Designing a nanobody against a DUF3240 domain-containing protein

This site on a DUF3240 domain-containing protein posed a mixed chemical problem. Aromatic rings and leucines lay among acidic side chains and exposed backbone, so a binder had to cover greasy surface without leaving buried polar groups unpaired. All structures and outcomes here came from a structure prediction model, and real binding may differ.

Target: MIIITKIKFNVTLGLENSNWDLFCIEKELELDFIPDIEDIIEDNGLHFKIESRKFNILERYVTIYLKDYTLINDTVKKDVLKRMEDSGWYYRDPAAYKLLEL

Starting nanobody: QVQLVEYGGGSVQAGGYLRLSCVASGSISRILFIGWYRQAPGKERELVASISGLDRTYYADSVKGRFTISRDNAKNTVYLQMNSLKPEDTAVYYCAALVKEGSYSSYWGQGTQVTVSS

Backbone model:
């Protein structure tokens, strides 16, 4: 029996030595395994380390938070974002930050 | 630790305009976004507009086309231009920031009153 898990990866990207240039980018997919903390995710030539996992037991999905990814300059930023967009990553909706209500 | 200070509130007649400013200071390098919230008497606080990295913006349906959020990173300031004001926009407006430094933290300004009279 193969168990399929809904997974949302989340990573915060930022340009090195820059203020206010942080943003979250996400990707949703289904896997027949759940990667663990410290595992390395490779996607379209990029490598991300898993930092933490949040299990939504009612809706049966897992959010996997990847270690913050530092972009060393604008050229690297452009290349990284292109690779992620081509591989189905999308920018987090600013409205999703309703966590600020308190 | 981030400090936020709002400026620009006041009283105007319906159809008027105001520009709010939110000046951020402290450990601002890890701000993910800054948003404007408002709270009218007897109502819950609601997100009005926000701006995040890559200048991505959000507006509540009730203010689309009338309000514009922008930022000036050199001054660490976020603006809310409020045009075509209605009495329903009367509220205390708060600036808030979401910060990620390992975990998430939020910081709030003290609020500024906006009053729109008929």
């Amino acid at each position: 029996m193969i168990i399929i898990t809904k997974i949302k990866f989340n990573v915060t990207l930022g340009l090195e030595n820059s203020n206010w240039d942080l943003f979250c980018i996400e990707k949703e997919l289904e896997l027949d395994f759940i990667p663990d903390i410290e595992d390395i995710i490779e996607d379209n030539g990029l490598h991300f380390k898993i930092e933490s996992r949040k299990f939504n037991i009612l809706e049966r999905y897992v959010t996997i938070y990847l270690k913050d990814y530092t972009l060393i300059n604008d050229t690297v930023k452009k290349d990284v974002l292109k690779r992620m967009e081509d591989s189905g990553w999308y920018y987090r909706d600013p409205a999703a930050y309703k966590l600020l209500e308190l | 630790q981030v400090q936020l200070v709002e400026y620009g509130g006041g009283s105007v007649q319906a159809g008027g305009y105001l520009r709010l400013s939110c000046v951020a200071s402290g450990s601002i390098s890890r701000i993910l976004f800054i948003g404007w919230y408002r709270q009218a008497p007897g109502k819950e606080r609601e997100l009005v507009a926000s701006i995040s990295g890559l200048d991505r913006t959000y507006y509540a349906d009730s203010v689309k086309g009338r309000f514009t959020i922008s930022r000036d990173n050199a001054k660490n300031t976020v603006y809310l231009q409020m045009n075509s004001l209605k009495p329903e926009d009367t509220a205390v407006y708060y600036c808030a920031a979401l910060v990620k430094e390992g975990s998430y933290s939020s910081y709030w300004g003290q609020g500024t009153q906006v009053t729109v009279s008929s």

Numbering is sequential along each chain, with no antibody scheme. At the start, the binder's CDR1 and nearby framework surrounded target Trp20, CDR2 reached from target Leu22 to Ala95, and CDR3 met target Thr12, Asp68 and Tyr97. Every replacement was in the binder, and each mutant was built on the running best and compared with it.

The first mutant was R56Y, at a CDR2 arginine that rested on target Tyr91 and Pro94. Predicted affinity decreased. Tyrosine touched the same residues, while binder Ala24 lost contact with target Trp20 elsewhere. The local contacts did not explain the drop.

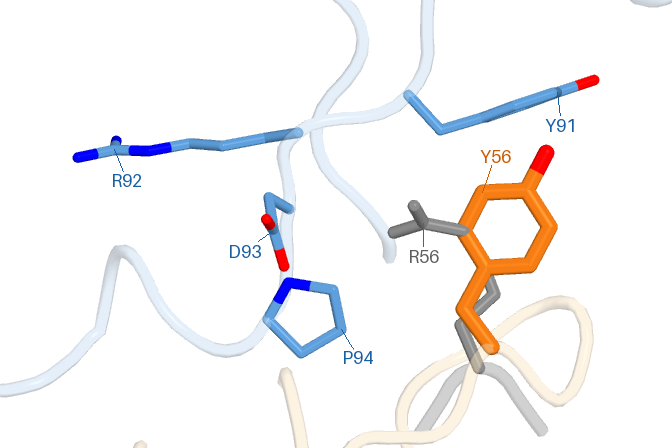
R56Y near target Tyr91 and Pro94, with the old side chain gray, the new one orange and target residues blue. The close-ups each come from a single predicted structure, whose polar contacts are dashed; the text follows the consensus of the predictions, so the two can differ.

R30K and I31M changed CDR1, where Arg30 touched target Leu22 and formed a salt bridge with target Asp68, and Ile31 leaned on target Trp20. Computed binding was about the same, and the starting design was retained. Both new side chains kept the packing, but the salt bridge disappeared, as did the contact between binder Ala24 and target Trp20. That suggested the bridge from position 30 was dispensable, unless methionine compensated for it.

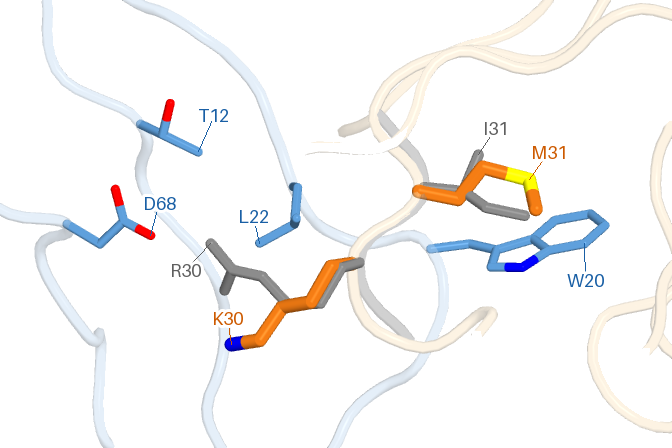
R30K and I31M with target Trp20, Leu22 and Asp68.

I31W and R56N replaced the isoleucine on target Trp20 and the arginine on target Tyr91 and Pro94. This mutant was expected to be a weaker binder, and it could not be placed reliably on the target. A bulky indole may have crowded CDR1, or the short asparagine may have given up packing.

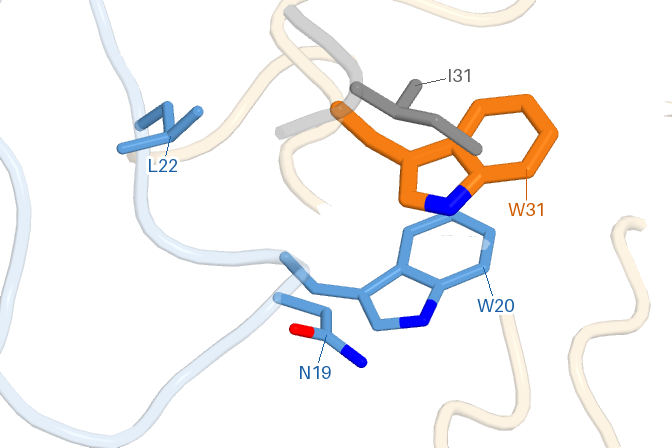
I31W beside target Asn19, Trp20 and Leu22.

Next came G53S, L54M and Y104H. In CDR2, Gly53 made a backbone-to-backbone hydrogen bond with target Leu22, and Leu54 lay against target Phe23 and Tyr91. CDR3 Tyr104 only grazed target Asn10, Cys24 and Arg92. Computed binding went down, with no dependable binding geometry. A side chain at the close backbone contact was one possible cause, though the three effects could not be separated.

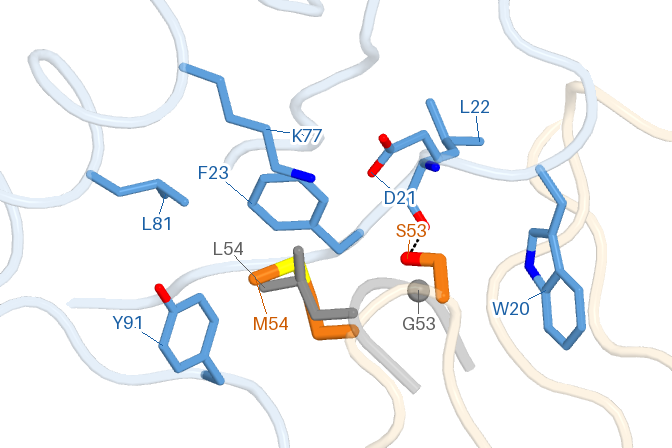
L54M and G53S near target Leu22, Phe23 and Tyr91.

L98G removed a CDR3 side chain that touched target Tyr97. Predicted affinity increased, making this the running best. Glycine merely brushed target Leu99, binder Ala24 left target Trp20, and binder Lys100 lost its hydrogen bond to target Thr12. These contacts did not account for the gain. Perhaps removing the leucine made room for the target segment around Tyr97, or let CDR3 adopt a more suitable shape.

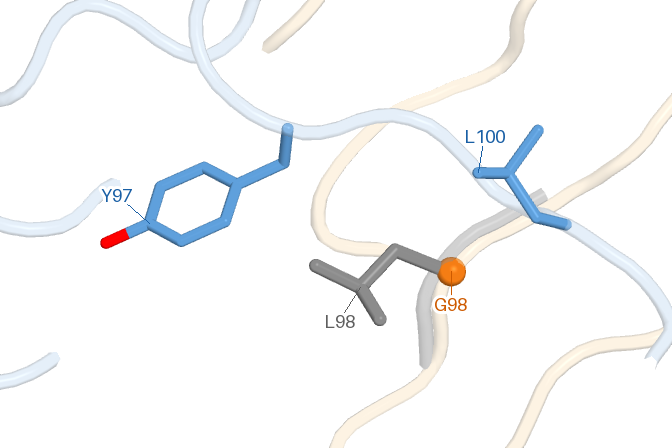
L98G with target Tyr97 and Leu100.

I28V, I31P and Y58R altered two CDR1 residues and one in CDR2, which touched target Asn19, Trp20 and Ala95, respectively. Predicted affinity was much lower, and no convincing complex emerged. Proline restricts the backbone and lacks an amide hydrogen, so it may have distorted CDR1, although either other replacement could have contributed.

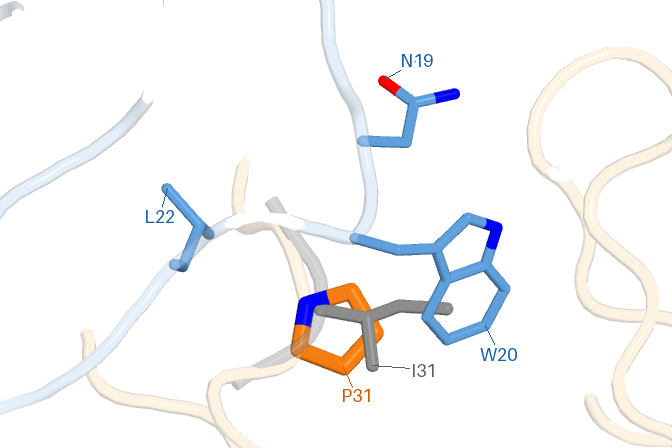
I31P near target Asn19, Trp20 and Leu22.

G53D changed only the CDR2 glycine bonded to the backbone of target Leu22. Computed binding went down sharply, and the binder's placement became uncertain. Such a close backbone approach probably left little room for a side chain, and a carboxylate near target Asp21 could have added repulsion.

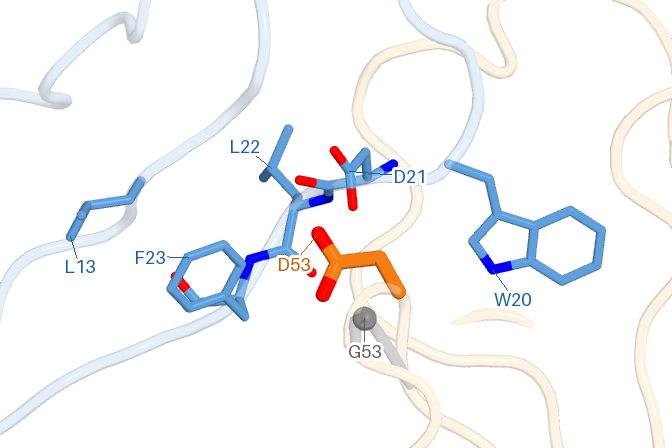
G53D laid onto the earlier design's pose, with target Trp20, Asp21, Leu22 and Phe23.

I31M returned alongside K100T. Binder Ile31 touched target Trp20, while CDR3 Lys100 lay along target Thr12 and paired with target Asp68. Predicted affinity decreased. Methionine still reached the tryptophan, but threonine made no lasting contact. Since I31M had been tolerated in an earlier pair, losing the lysine's reach and positive charge was the likelier cause.

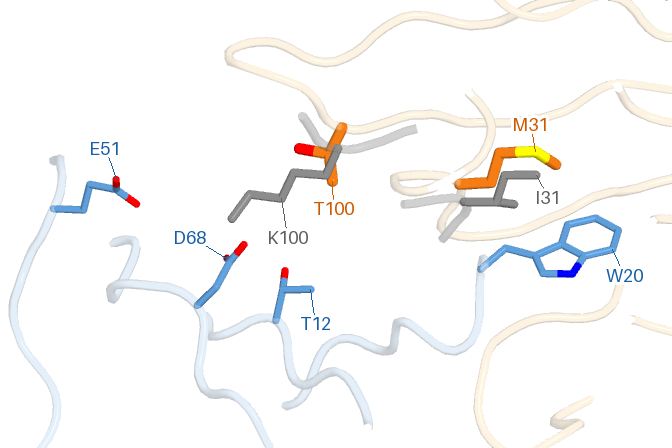
I31M and K100T with target Thr12, Trp20 and Asp68.

L54I, A97P and G98S came together. Binder Leu54 sat on target Phe23 and Tyr91, and both CDR3 residues lightly touched target Leu99. The result was expected to be a much weaker binder and had no trustworthy pose. Proline might have disturbed the strand entering CDR3, serine might have undone the benefit of glycine, or isoleucine might have fitted poorly.

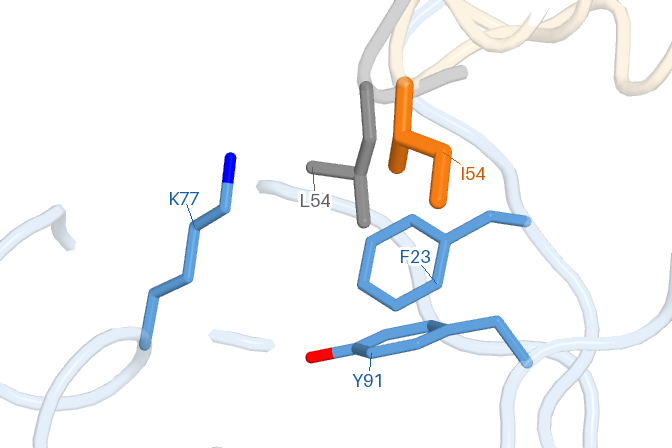
L54I laid onto the earlier design's pose, near target Phe23, Lys77 and Tyr91.

L54I was then paired with K100S, changing the same leucine and the lysine that met target Thr12 and Asp68. Predicted affinity fell steeply, again without a reliable complex. Serine could not preserve the salt bridge, and isoleucine's branch near the backbone may have been awkward in CDR2. Neither was tested alone.

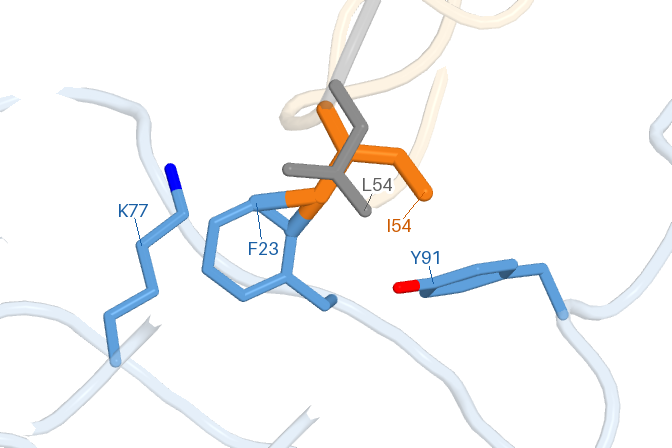
L54I beside target Phe23, Lys77 and Tyr91.

G53H and G98P replaced the glycine bonded to target Leu22 and the one skimming target Leu99. Computed binding went down, and the binder shifted. Histidine touched target Trp20 and Leu22 and hydrogen-bonded to the latter's backbone, while proline met target Leu99. New polar links formed to target Asn19, Thr70 and Asp93, but binder Leu32 left target Leu22, and binder Leu54 left target Phe23 and Tyr91. The added links apparently did not make up for the original fit.

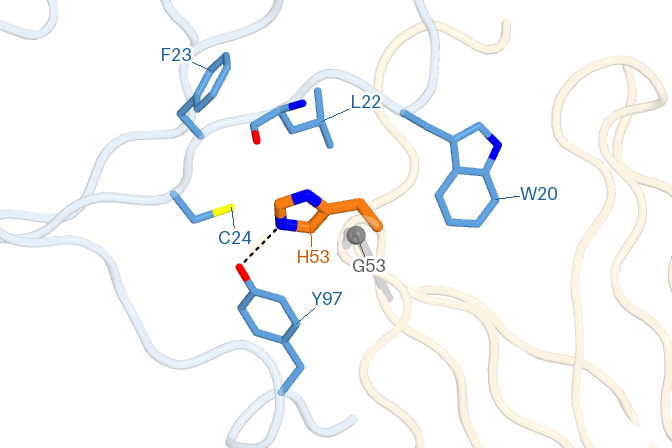
G53H with the old binder laid onto the new pose, near target Trp20, Leu22 and Phe23.

L54G and Y58I changed the CDR2 leucine on target Phe23 and Tyr91 and the tyrosine on target Ala95. Predicted affinity was lower. Glycine scarcely reached target Asp21 and Phe23, isoleucine met target Asp93, and binder Phe33 gained target Pro94. Binder Gly53 also lost its backbone bond to target Leu22, suggesting that consecutive glycines left the loop too loose.

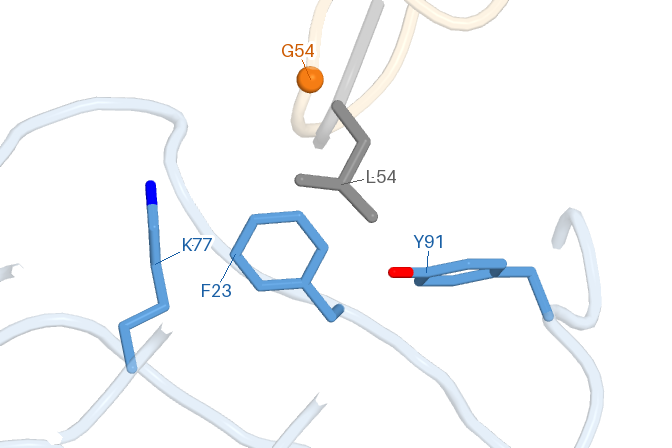
L54G near target Phe23, Lys77 and Tyr91.

L32N and I34D put polar groups into CDR1, where Leu32 touched target Leu22 and Cys24, and Ile34 touched target Trp20. Computed binding dropped greatly, and no well-defined arrangement was found. Polar side chains are costly to strip of water against nonpolar surface, and an aspartate at the normally inward-facing position 34 may also have strained the nanobody's fold.

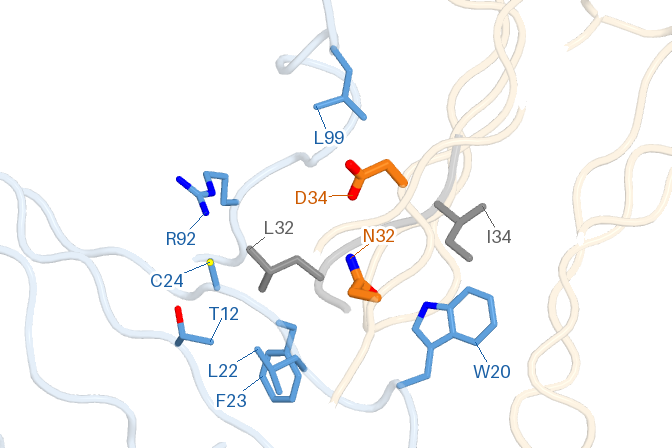
L32N and I34D laid onto the earlier design's pose, with target Trp20, Leu22 and Cys24.

F33I, I34V and L54N followed. At this stage, CDR1 Phe33 rested on target Leu99, its neighbor Ile34 on target Trp20, and CDR2 Leu54 on target Phe23 and Tyr91. Predicted affinity increased, and all three joined L98G in the running best. Binder Ile33 touched target Pro94, Tyr97 and Leu99, while the valine only grazed target Trp20. The asparagine kept target Phe23, made a backbone hydrogen bond with target Asp21, and hydrogen-bonded to target Lys77 and Tyr91. Framework Ala24, Tyr37 and Leu47 gained target Trp20, Leu100 and Ala95, respectively. Smaller CDR1 side chains may have allowed closer seating, but the credit belonged to the set.

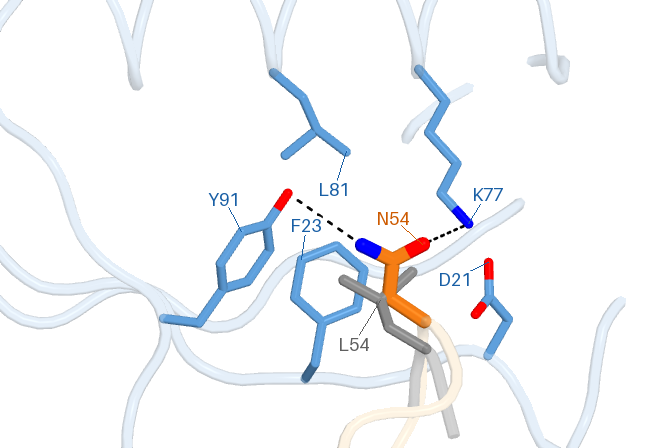
L54N with target Asp21, Phe23, Lys77 and Tyr91.

S52A and S105K replaced a CDR2 serine against target Tyr97 and a CDR3 serine with no persistent target contact. Computed binding went up, and both were carried forward. Alanine stayed on the tyrosine, and lysine found no stable partner. Binder Leu32 lost target Cys24, and binder Asn54 lost its bonds to target Lys77 and Tyr91, so those seemed inessential. Alanine may have suited the ring better, or lysine the target's net negative charge, but the contacts gave no clear explanation.

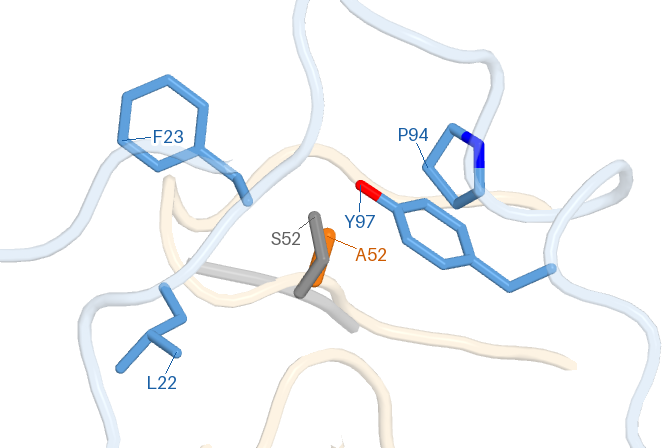
S52A near target Phe23, Pro94 and Tyr97.

L32T and S106G changed the CDR1 leucine spanning target Leu22, Phe23 and Tyr97 and a CDR3 serine on target Leu99. Predicted affinity was far lower. Threonine retained only target Leu22, and glycine held no steady contact. Binder Ile28, Arg30 and Ile31 lost their backbone hydrogen bonds with target Asn19, although the first gained one to target Trp20. The leucine may have helped position the whole loop.

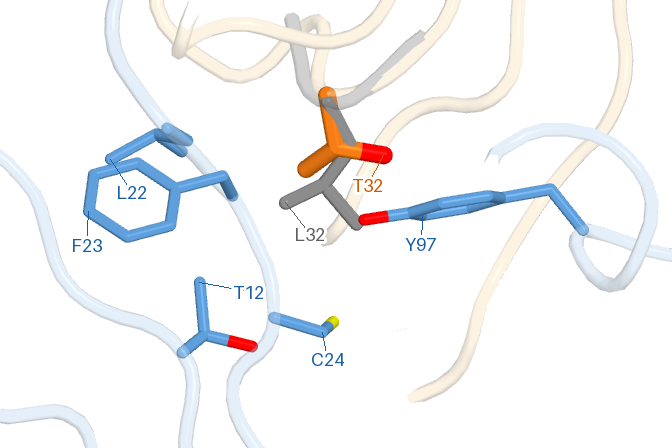
L32T beside target Leu22, Phe23 and Tyr97.

The same two replacements, L32T and S106G, were combined with S103P, at a CDR3 serine lacking a regular target partner. This too was expected to be a much weaker binder than the running best. Proline made no lasting contact, glycine brushed target Leu102, and threonine again kept only target Leu22. The same CDR1 bonds to target Asn19 vanished, while binder Asn73 gained one to that residue's backbone. The repeated pattern pointed to the shared pair, without separating its members.

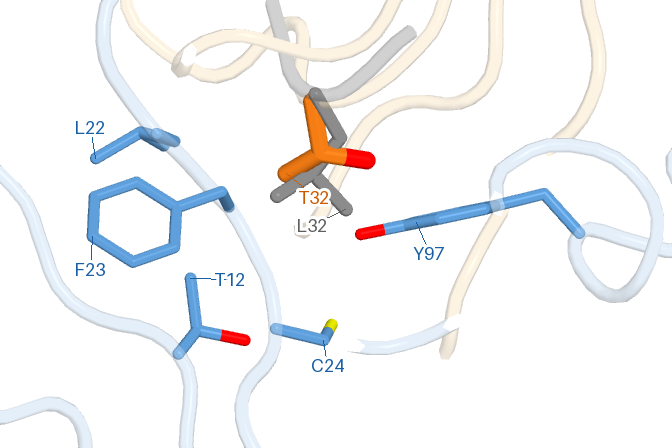
L32T with target Leu22, Phe23, Cys24 and Tyr97.

S50R replaced a CDR2 serine that hydrogen-bonded to the backbone of target Pro94. Predicted affinity decreased sharply. Arginine hardly reached target Ala95, and the binder moved, losing CDR1 contacts with target Asn19, Trp20 and Tyr97. New contacts from binder Asn54, Arg71 and Tyr104 did not compensate. Arginine was probably too long for a place where a small hydroxyl had fitted.

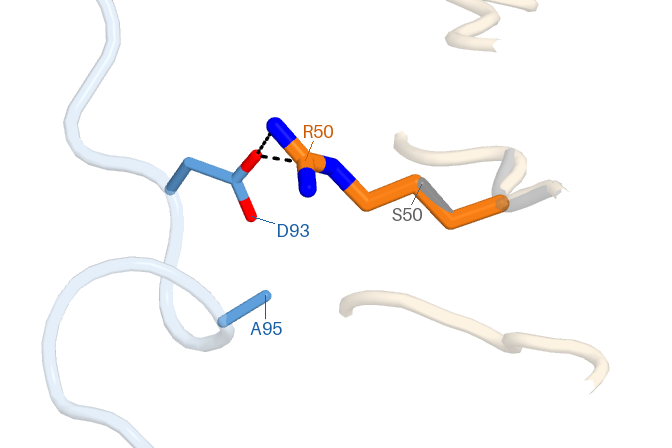
S50R with the old binder laid onto the new pose, near target Asp93 and Ala95.

The best design overall carried F33I, I34V, S52A, L54N, L98G and S105K. Its predicted affinity was much higher than that of the starting nanobody, and its interface was modelled with moderate confidence.

Final nanobody: QVQLVEYGGGSVQAGGYLRLSCVASGSISRILIVGWYRQAPGKERELVASIAGNDRTYYADSVKGRFTISRDNAKNTVYLQMNSLKPEDTAVYYCAAGVKEGSYKSYWGQGTQVTVSS

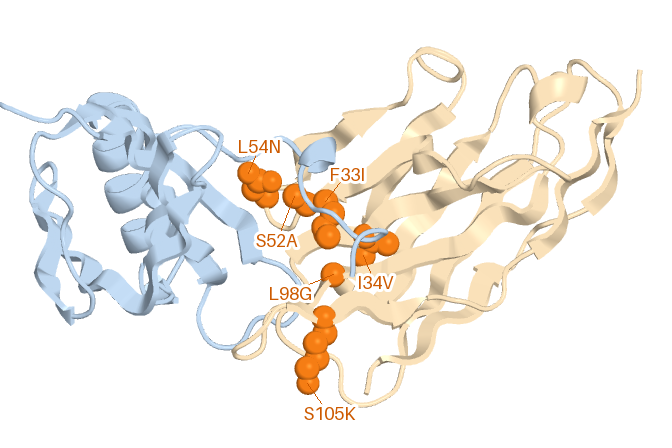
The whole final complex, with the target pale blue, the binder pale orange and side chains that differ from the start as orange spheres.

The predictions favored a binder that enclosed target Trp20 with nonpolar side chains at positions 24, 28 and 31, and paired its backbone with target Asn19 through CDR1 and with target Leu22 through Gly53. Aliphatic binder Leu32 and Ile33 covered the patch from target Leu22 and Phe23 to Tyr97 and Leu99. Binder Ser50, Arg56 and Tyr58 held the region around target Pro94, and framework Tyr37, Leu47 and Trp108 extended the nonpolar cover. Facing target Asp68, a long, positive side chain appeared more important at binder position 100 than the salt bridge from position 30.

They also favored small residues at several binder positions: glycine at 53 and 98, serine at 50 and, within combined changes, valine at 34 and alanine at 52. Asparagine at 54 and lysine at 105 likewise succeeded only in combinations. The clearest things to avoid were aspartate at 53, arginine at 50 and, less severely, tyrosine at 56. Combined mutants also argued, with less certainty, against other side chains at 53, polar residues at 32 and 34, glycine or isoleucine at 54, shortening Lys100, and prolines in CDR1 or at the base of CDR3.